# Design review: a minibinder against the KH-like domain of Der

The target is the KH-like domain of Der, a GTPase involved in bacterial ribosome assembly, here from Mycoplasmopsis pulmonis.

Target sequence: REIKQNLLNDLLVDMQTMNPLTFKGKKLEIKHIKKTNDPVPTFLLFVNNPNIVHFSYLRYIENQIRDYFDFTGCPINLVLKKNK

The site is mostly helical. It combines the target's nonpolar L7, L11, M15 and M18, aromatic Y60 and Y68, acidic D10, D14 and D67, and polar T17, N63 and Q64, with N19 and P20 in a loop.

The 94-residue starting binder: SDAERLIKRIRLAGDPDAERVAMSLRFLKSILEHTKDPDVRRFARAILKGDEKAMRKLKKEFRKKKDKRSRWLIRLAEMVERLLEKARENELSQ

In silico complex, binder last:
């Protein structure tokens, strides 16, 4: 199914507002998020520092996407990309 | 679930904001499952149940906190209250 980009942008803001990640004094910034057209919904997360993103935070993001867009019970993929 | 029951109620408002609020309520449900902050949990539960009396009380308490998370919760509560009021008005006009 198609997901509108403006709603994906809204979720990005909400996630970082409600549960920001700071690691070793550095704040994670998810600069933008993009859905691919793959058969399994895949979300590219463009972040300032992919190495600080703990696996449990990836699981948090996955759950937010699944609930926000009603993908309950559906496999989805997250891919971290370095922004720049 | 409480979120889905509330979403049904706010959709009776016939207001285009209802769908954006529905998405925010689903997000809040997920936040409730992960946050350990008891005040945030209490406010989130009040919002998801549509408990307007509890929401009004908790908005007062959260306004004192002055952070982004508190402002987000307050704004969501206000939108839910408005949509519930509009939904009641629509039901009474039948």
């Amino acid at each position: 199914r198609e997901i509108k980009q403006n709603l994906l942008n809204d979720l990005l803001v909400d996630m970082q507002t409600m549960n920001p990640l700071t690691f070793k004094g550095k704040k994670l910034e998810i600069k933008h998020i993009k859905k691919t057209n793959d058969p399994v919904p895949t979300f590219l997360l463009f972040v300032n520092n992919p190495n600080i993103v703990h696996f449990s935070y990836l699981r948090y993001i996955e759950n937010q996407i699944r609930d926000y867009f009603d993908f309950t019970g559906c496999p989805i993929n997250l891919v971290l990309k370095k922004n720049k | 679930s409480d979120a889905e029951r509330l979403i049904k109620r706010i959709r009776l408002a016939g207001d285009p904001d209802a769908e954006r609020v529905a998405m925010s309520l689903r997000f809040l449900k997920s936040i409730l499952e992960h946050t350990k902050d008891p005040d945030v949990r209490r406010f989130a539960r009040a919002i998801l149940k549509g408990d307007e009396k509890a929401m009004r009380k908790l908005k007062k308490e959260f306004r004192k906190k002055k952070d982004k998370r508190s402002r987000w919760l307050i704004r969501l509560a206000e939108m839910v209250e408005r949509l519930l009021e509009k939904a009641r008005e629509n039901e009474l006009s039948q």

Binder helix 2 presents R20, M23, F27, S30 and I31 to the site, and helix 5 adds R69, W72 and L73. Edits always refer to the binder, and each mutant is built on and compared with the best design so far. All structures and binding changes come from a prediction model's assessment of each interface, not from measurement.

## 1. F27M, H34S, R69M

With F27M, H34S and R69M, the mutant is expected to be a weaker binder. In the starting binder, F27 lies among target L11, D14, M15, M18, Q64 and Y68, H34 grazes target N63, and R69 rests on target M18. The model cannot place the mutant reliably. A flexible methionine may fill the ring's space poorly, but the other edits could also contribute.

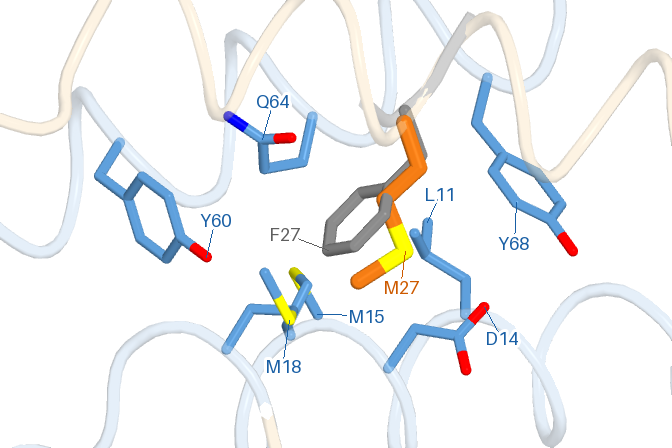
F27M laid onto the earlier pose near target L11, M15, M18 and Y68, with the old side chain gray, the new one orange and target residues blue. The close-ups each come from a single predicted structure, whose polar contacts are dashed; the text counts only contacts that most of the models share.

## 2. M23R, S24K, I31F

M23R, S24K and I31F make binding more likely, by the model, and all are carried forward. Binder R23 lies against target L7 and Y68, as the methionine did. Where S24 only brushed target D14, K24 forms salt bridges with target D10 and D14. F31 keeps the contact with target M18 and trades target Y60 for N19. Pairing a positive charge with the acids plausibly helps, though no edit is tested alone.

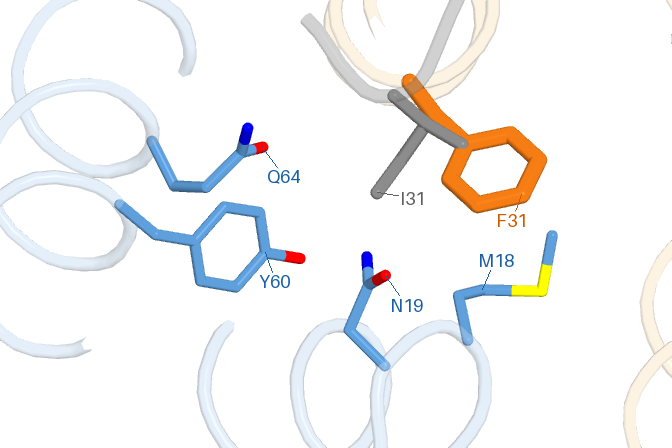
I31F beside target M18, N19, Y60 and Q64.

## 3. E33Q

E33Q leaves predicted binding about the same and is not kept. Neither side chain at this helix 2 position makes lasting contact with the target, which probably explains why removing the charge matters little.

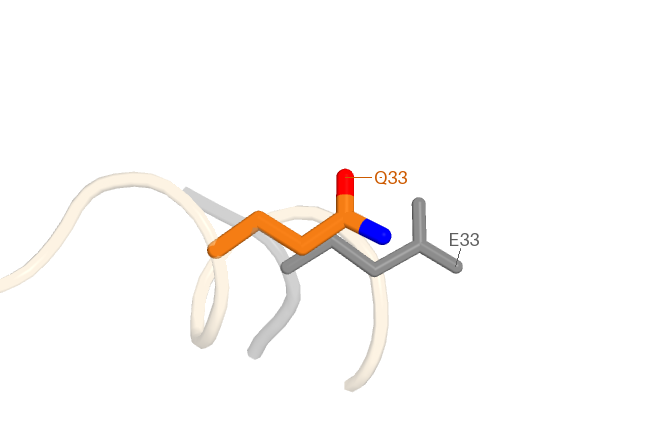
E33Q, with no target residue close enough to draw.

## 4. R23W, F27D, L73I

A far weaker binder is expected from R23W, F27D and L73I. The edits alter the side chain against target L7 and Y68, the central ring, and a helix 5 contact with target M18. No dependable complex emerges. Aspartate is a likely liability, since it would put a negative charge beside nonpolar residues and target D14, but its share is not isolated.

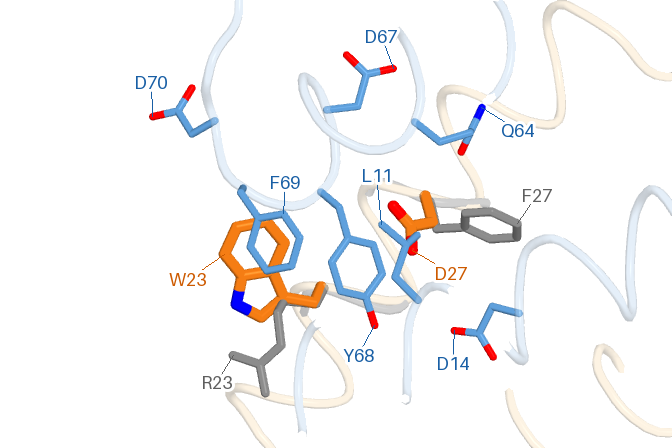
F27D and R23W laid onto the earlier pose near target L11, D14, Q64 and Y68.

## 5. R20Y, R26T, F27A

The mutant carrying R20Y, R26T and F27A is much less likely to bind, by the model. Binder Y20 loses the salt bridge to target D10, and position 26 exchanges a marginal contact with target D67 for one with Y68. Of the target residues that surrounded the phenylalanine, A27 reaches only Y68. The vacated space may well be the main cost.

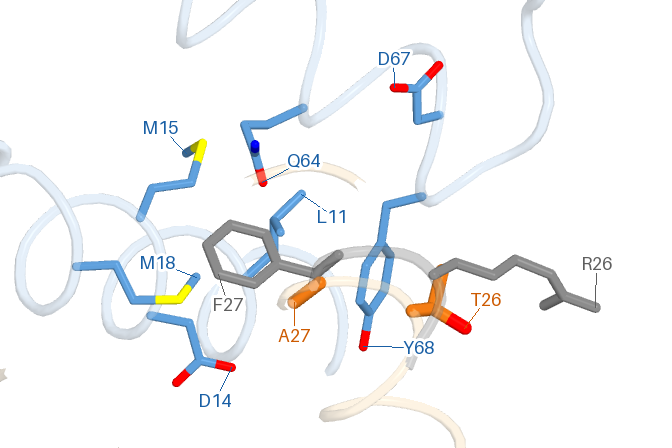
F27A and R26T with target L11, M15, M18, D67 and Y68.

## 6. K24R, F27R, S30L

K24R, F27R and S30L together are expected to weaken binding sharply. Before the edits, binder K24 pairs with target D10 and D14, and S30 hydrogen-bonds to target Q64 and D67. The new arrangement is uncertain. Position 24 keeps its charge, so suspicion falls more on burying an arginine at 27 or on a leucine side chain that cannot hydrogen-bond.

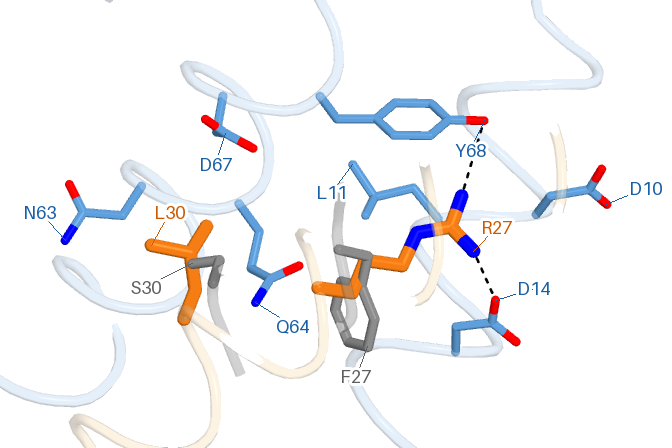
F27R and S30L near target L11, D14, Q64, D67 and Y68.

## 7. L73K

L73K alone makes the design far less likely to bind, by the model. Binder L73 sits against target M18, and with lysine there the model finds no convincing way to dock. A charged group is probably a poor partner for methionine, and it might also disturb the packing of the binder's own helices.

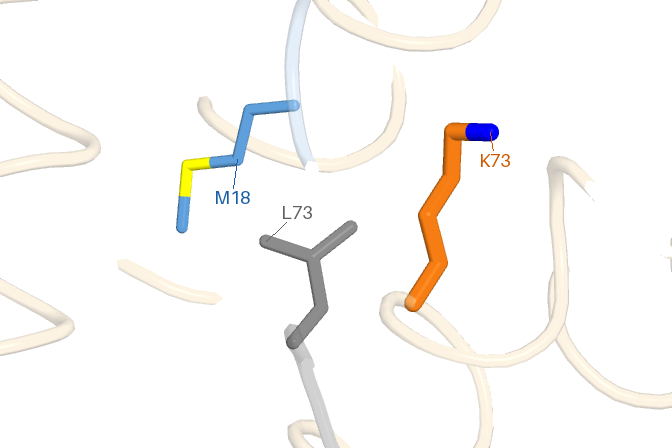
L73K next to target M18.

## 8. R23L, R69W

With R23L and R69W, the design is expected to be a much weaker binder. Binder R23 had covered target L7 and Y68, while R69 lay on target M18 and hydrogen-bonded to its backbone. The mutant's contacts cannot be read reliably. Tryptophan may be too bulky there, or leucine may suit position 23 poorly; this pair does not separate the two.

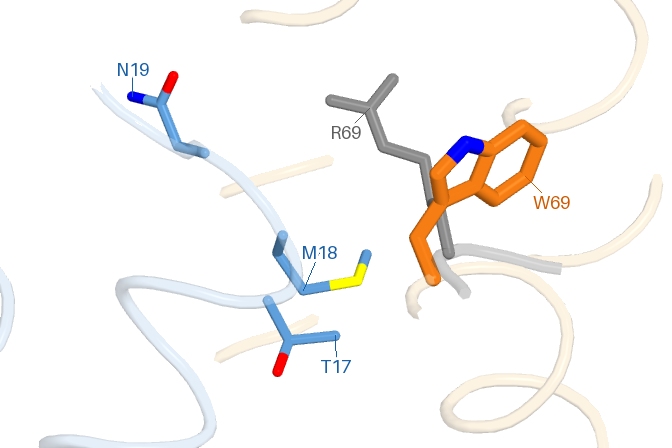
R69W beside target T17, M18 and N19.

## 9. I10L

After I10L, the design is about as likely to bind as before, by the model, and the edit is dropped. This conservative swap lies in binder helix 1, where neither residue engages the target consistently.

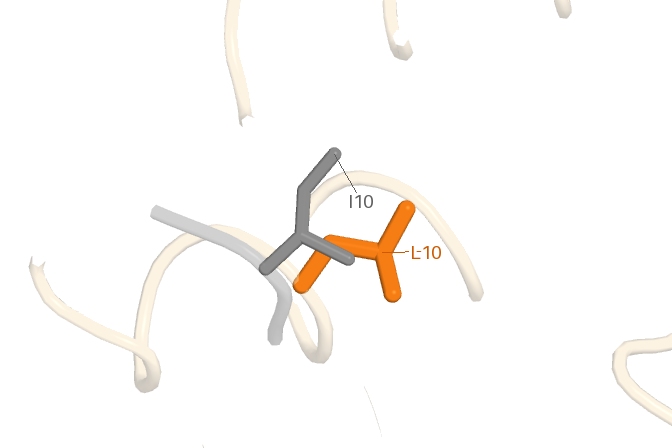
I10L, with no target residue within drawing distance.

## 10. R20V, R23P, R69P

R20V, R23P and R69P produce little change in expected binding and are not carried forward. Binder V20 gives up the salt bridge to target D10, P23 retains target Y68 but not L7, and P69 touches target M18 without the backbone hydrogen bond. Elsewhere, binder K24 loses target D10, F27 loses target L11, and R26 replaces S30 in leaning on target D67.

The contacts do not explain why these losses, and prolines in helices, are tolerated. The result does suggest that none of the three replaced arginines is indispensable.

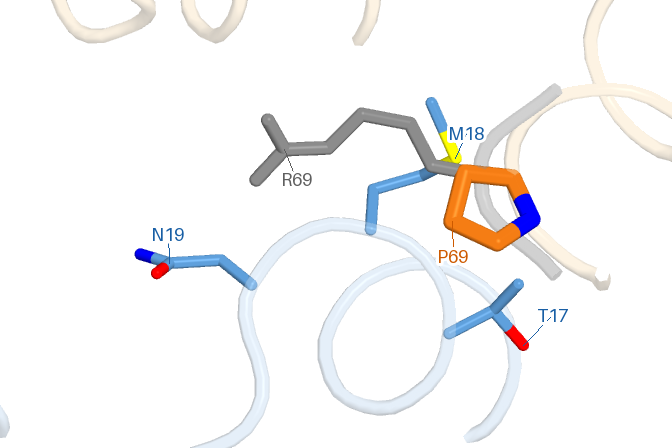
R69P near target T17, M18 and N19.

## 11. R20A, R23Q, F31K

By the model, R20A, R23Q and F31K leave the mutant far less likely to bind. The replaced residues had met target D10, L7 and Y68, and M18 and N19, respectively, and no trustworthy placement remains. Since mutant 10 tolerates losing both arginines, a lysine beside target M18 is the leading suspect, echoing L73K.

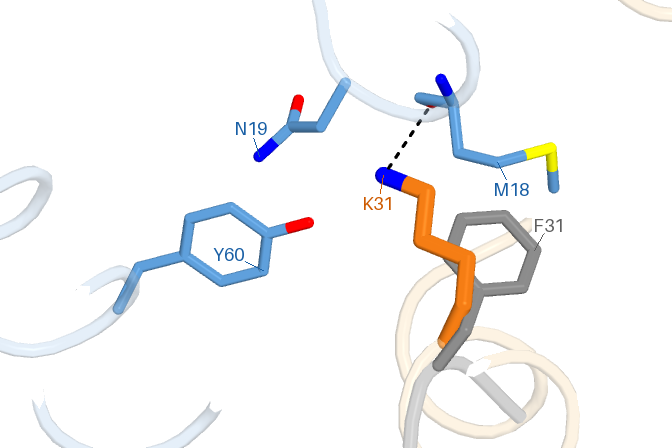
F31K with target M18, N19 and Y60.

## 12. F31Y, R69P, L73K

Combining F31Y, R69P and L73K is expected to give a far weaker binder. All three original side chains touch target M18, and the mutant's position on the target is unresolved. L73K causes a large drop by itself and could account for this one, so little can be concluded about tyrosine at 31.

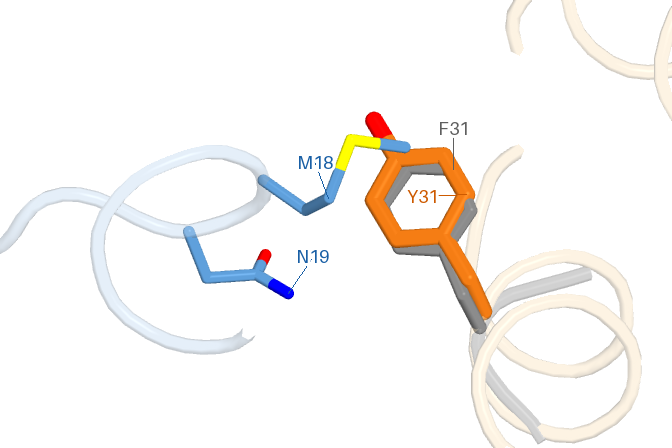
F31Y laid onto the earlier pose beside target M18 and N19.

## 13. F27Y

The single edit F27Y makes binding much less likely, by the model. Tyrosine adds only a hydroxyl to the ring lodged among target L11, M15, M18 and Y68, yet the model no longer settles on a complex. The pocket seems to lack either room or a hydrogen-bond partner for that group. This is the most direct evidence that position 27 favors phenylalanine.

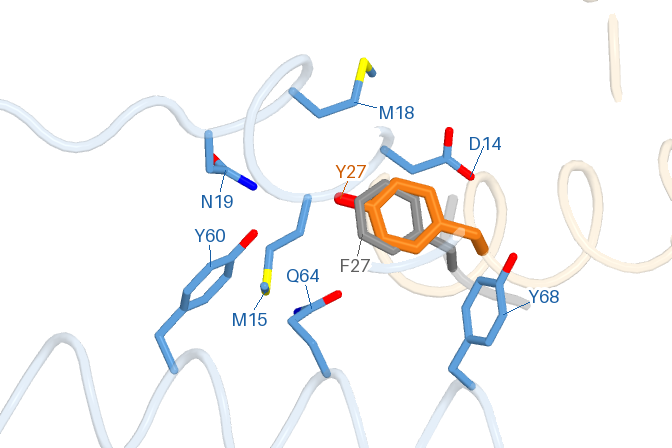
F27Y among target D14, M15, M18, Y60, Q64 and Y68.

## 14. R20M, R69H, L73I

Expected binding falls steeply with R20M, R69H and L73I. The original residues supply a salt bridge to target D10 and contacts with target M18; what replaces these is unclear. Positions 20 and 69 accept other residues in mutant 10, which casts suspicion on isoleucine, whose branch near the backbone changes how it packs. However, L73I is never tested alone.

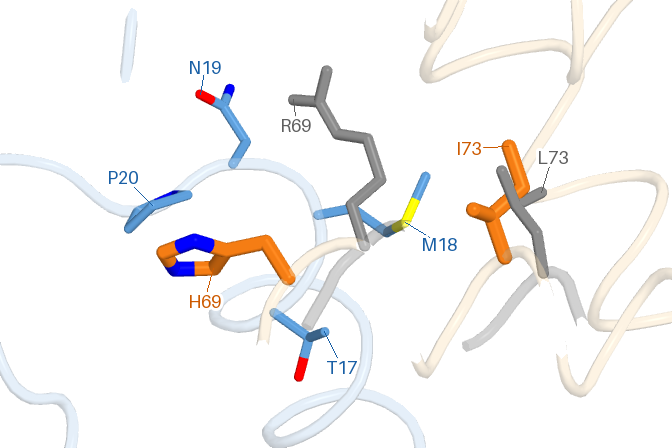
R69H and L73I near target T17, M18, N19 and P20.

## 15. R20N, K24N

The R20N and K24N mutant is expected to be a much weaker binder. Neutral, shorter asparagines replace both side chains that form salt bridges with the target's D10 and D14 patch, and no reliable binding mode is found. Mutant 10 loses R20 but keeps K24, so either the lysine matters more or the patch needs at least one positive partner.

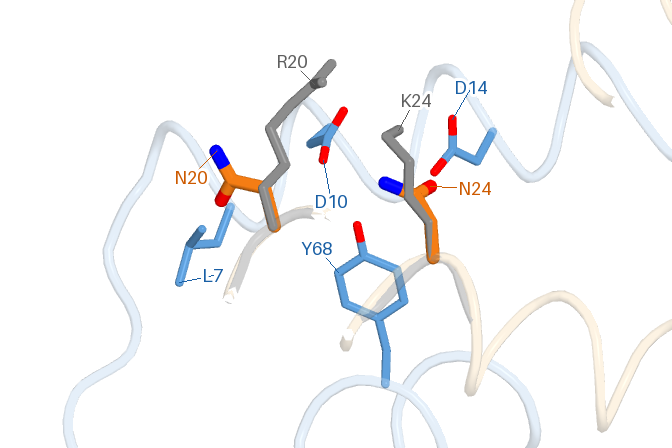
K24N and R20N laid onto the earlier pose near target L7, D10, D14 and Y68.

## 16. R26H, W72Y

R26H and W72Y are expected to make a stronger binder, and both enter the best design so far. Binder R26 had skimmed target D67, whereas H26 has no persistent contact. Y72 preserves tryptophan's hydrogen bond to target D14 and its packing against target D14, T17 and M18.

Elsewhere, binder R23 gains a hydrogen bond to the backbone of target Y68, F27 loses target L11, and S30 loses its hydrogen bonds to target Q64 and D67. These mixed changes do not clearly explain the gain or assign it to either edit.

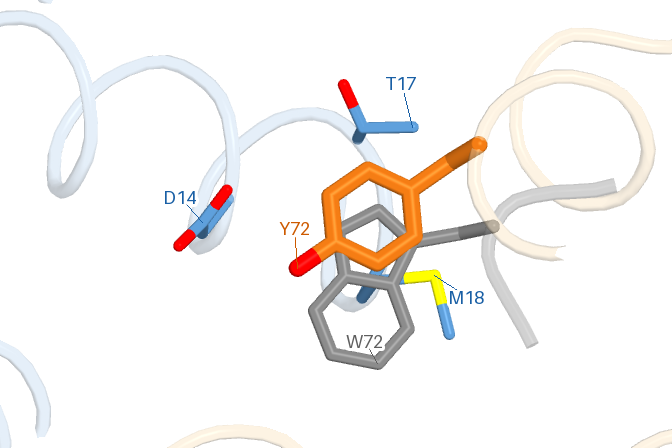
W72Y against target D14, T17 and M18.

## 17. R23I, F31L

With R23I and F31L, binding is far less likely, by the model. Binder I23 still meets target L7 and Y68 but lacks arginine's hydrogen bond to the Y68 backbone, and L31 still meets target M18. Target Q64 regains a hydrogen bond with binder S30 and loses contact with binder F27. These shifts look modest for so large a drop; the lost charge at 23 or the smaller surface at 31 may contribute.

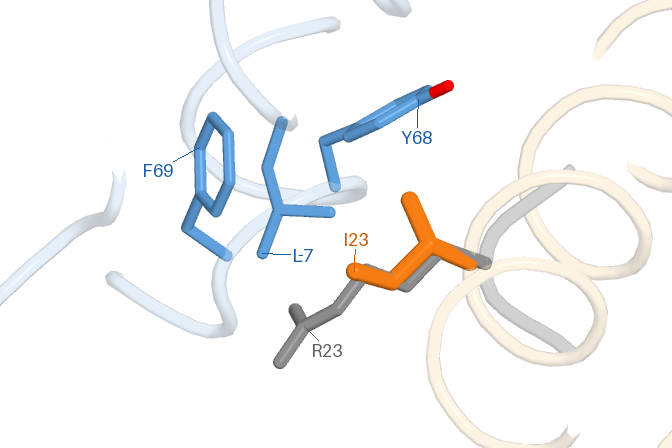
R23I beside target L7, Y68 and F69.

## 18. S30R

S30R is expected to yield a far stronger binder and is carried forward. In the best design so far, serine only just reaches target Q64. Arginine extends along target Y60, N63 and Q64 and forms a salt bridge with target D67, so both its length and its charge appear useful.

Its neighbors adjust too. Binder H26 now rests on target D67, and F27 recovers target L11 and hydrogen-bonds through its backbone to target Q64, while R23 releases the backbone of target Y68.

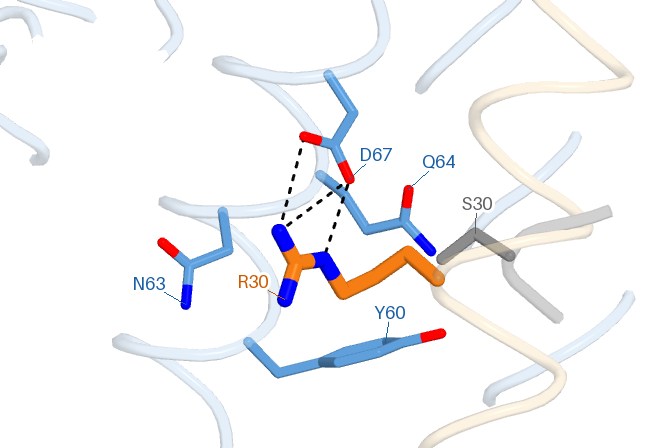
S30R with target Y60, N63, Q64 and D67.

## 19. L92E

L92E has no appreciable effect on predicted binding and is not kept. The position lies near the binder's C-terminus in helix 5, where neither leucine nor glutamate holds a contact with the target.

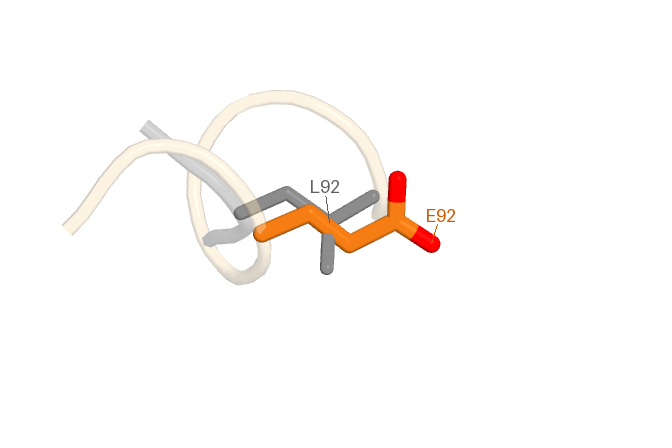
L92E, with no target residue near enough to show.

## The best design and what the target wants

The best design overall is mutant 18, carrying M23R, S24K, R26H, S30R, I31F and W72Y. It is expected to be a far stronger binder than the start, and its interface is modelled with confidence.

Final sequence: SDAERLIKRIRLAGDPDAERVARKLHFLKRFLEHTKDPDVRRFARAILKGDEKAMRKLKKEFRKKKDKRSRYLIRLAEMVERLLEKARENELSQ

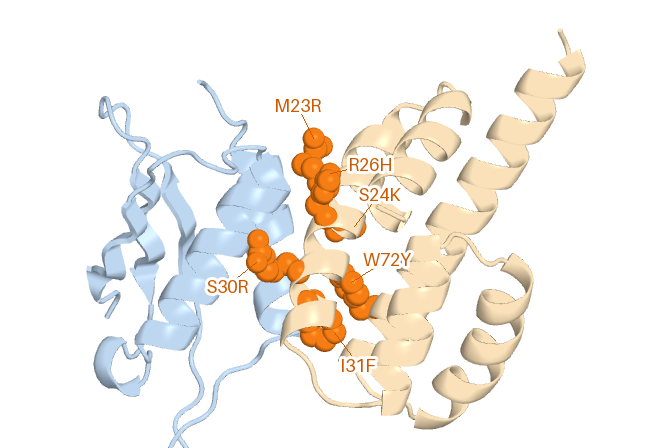
The whole final complex, with the target pale blue, the binder pale orange and side chains that differ from the start as orange spheres.

The predictions favor a nonpolar center. Binder F27 fills the pocket lined by target L11, M15, M18 and Y68, while binder F31 and L73 close around target M18. At binder position 72, an aromatic residue able to hydrogen-bond to target D14 fits, with tyrosine preferred when paired with H26.

Around that center, they favor long, positive side chains facing the target's acids. Binder R30, opposite target D67, has the clearest support, while K24 and R20 pair with target D14 and D10. Binder R23 lies over target L7 and Y68, and R69 reaches the backbone of target M18. Positions 20, 23 and 69 tolerate one joint replacement, but arginine remains the best-supported choice at each.

The predictions argue against replacing F27, even with tyrosine, against lysine at 73 and probably at 31, and against removing the positive charges at 20 and 24 together. The edits tried away from the interface, at 10, 33 and 92, offer no predicted gain.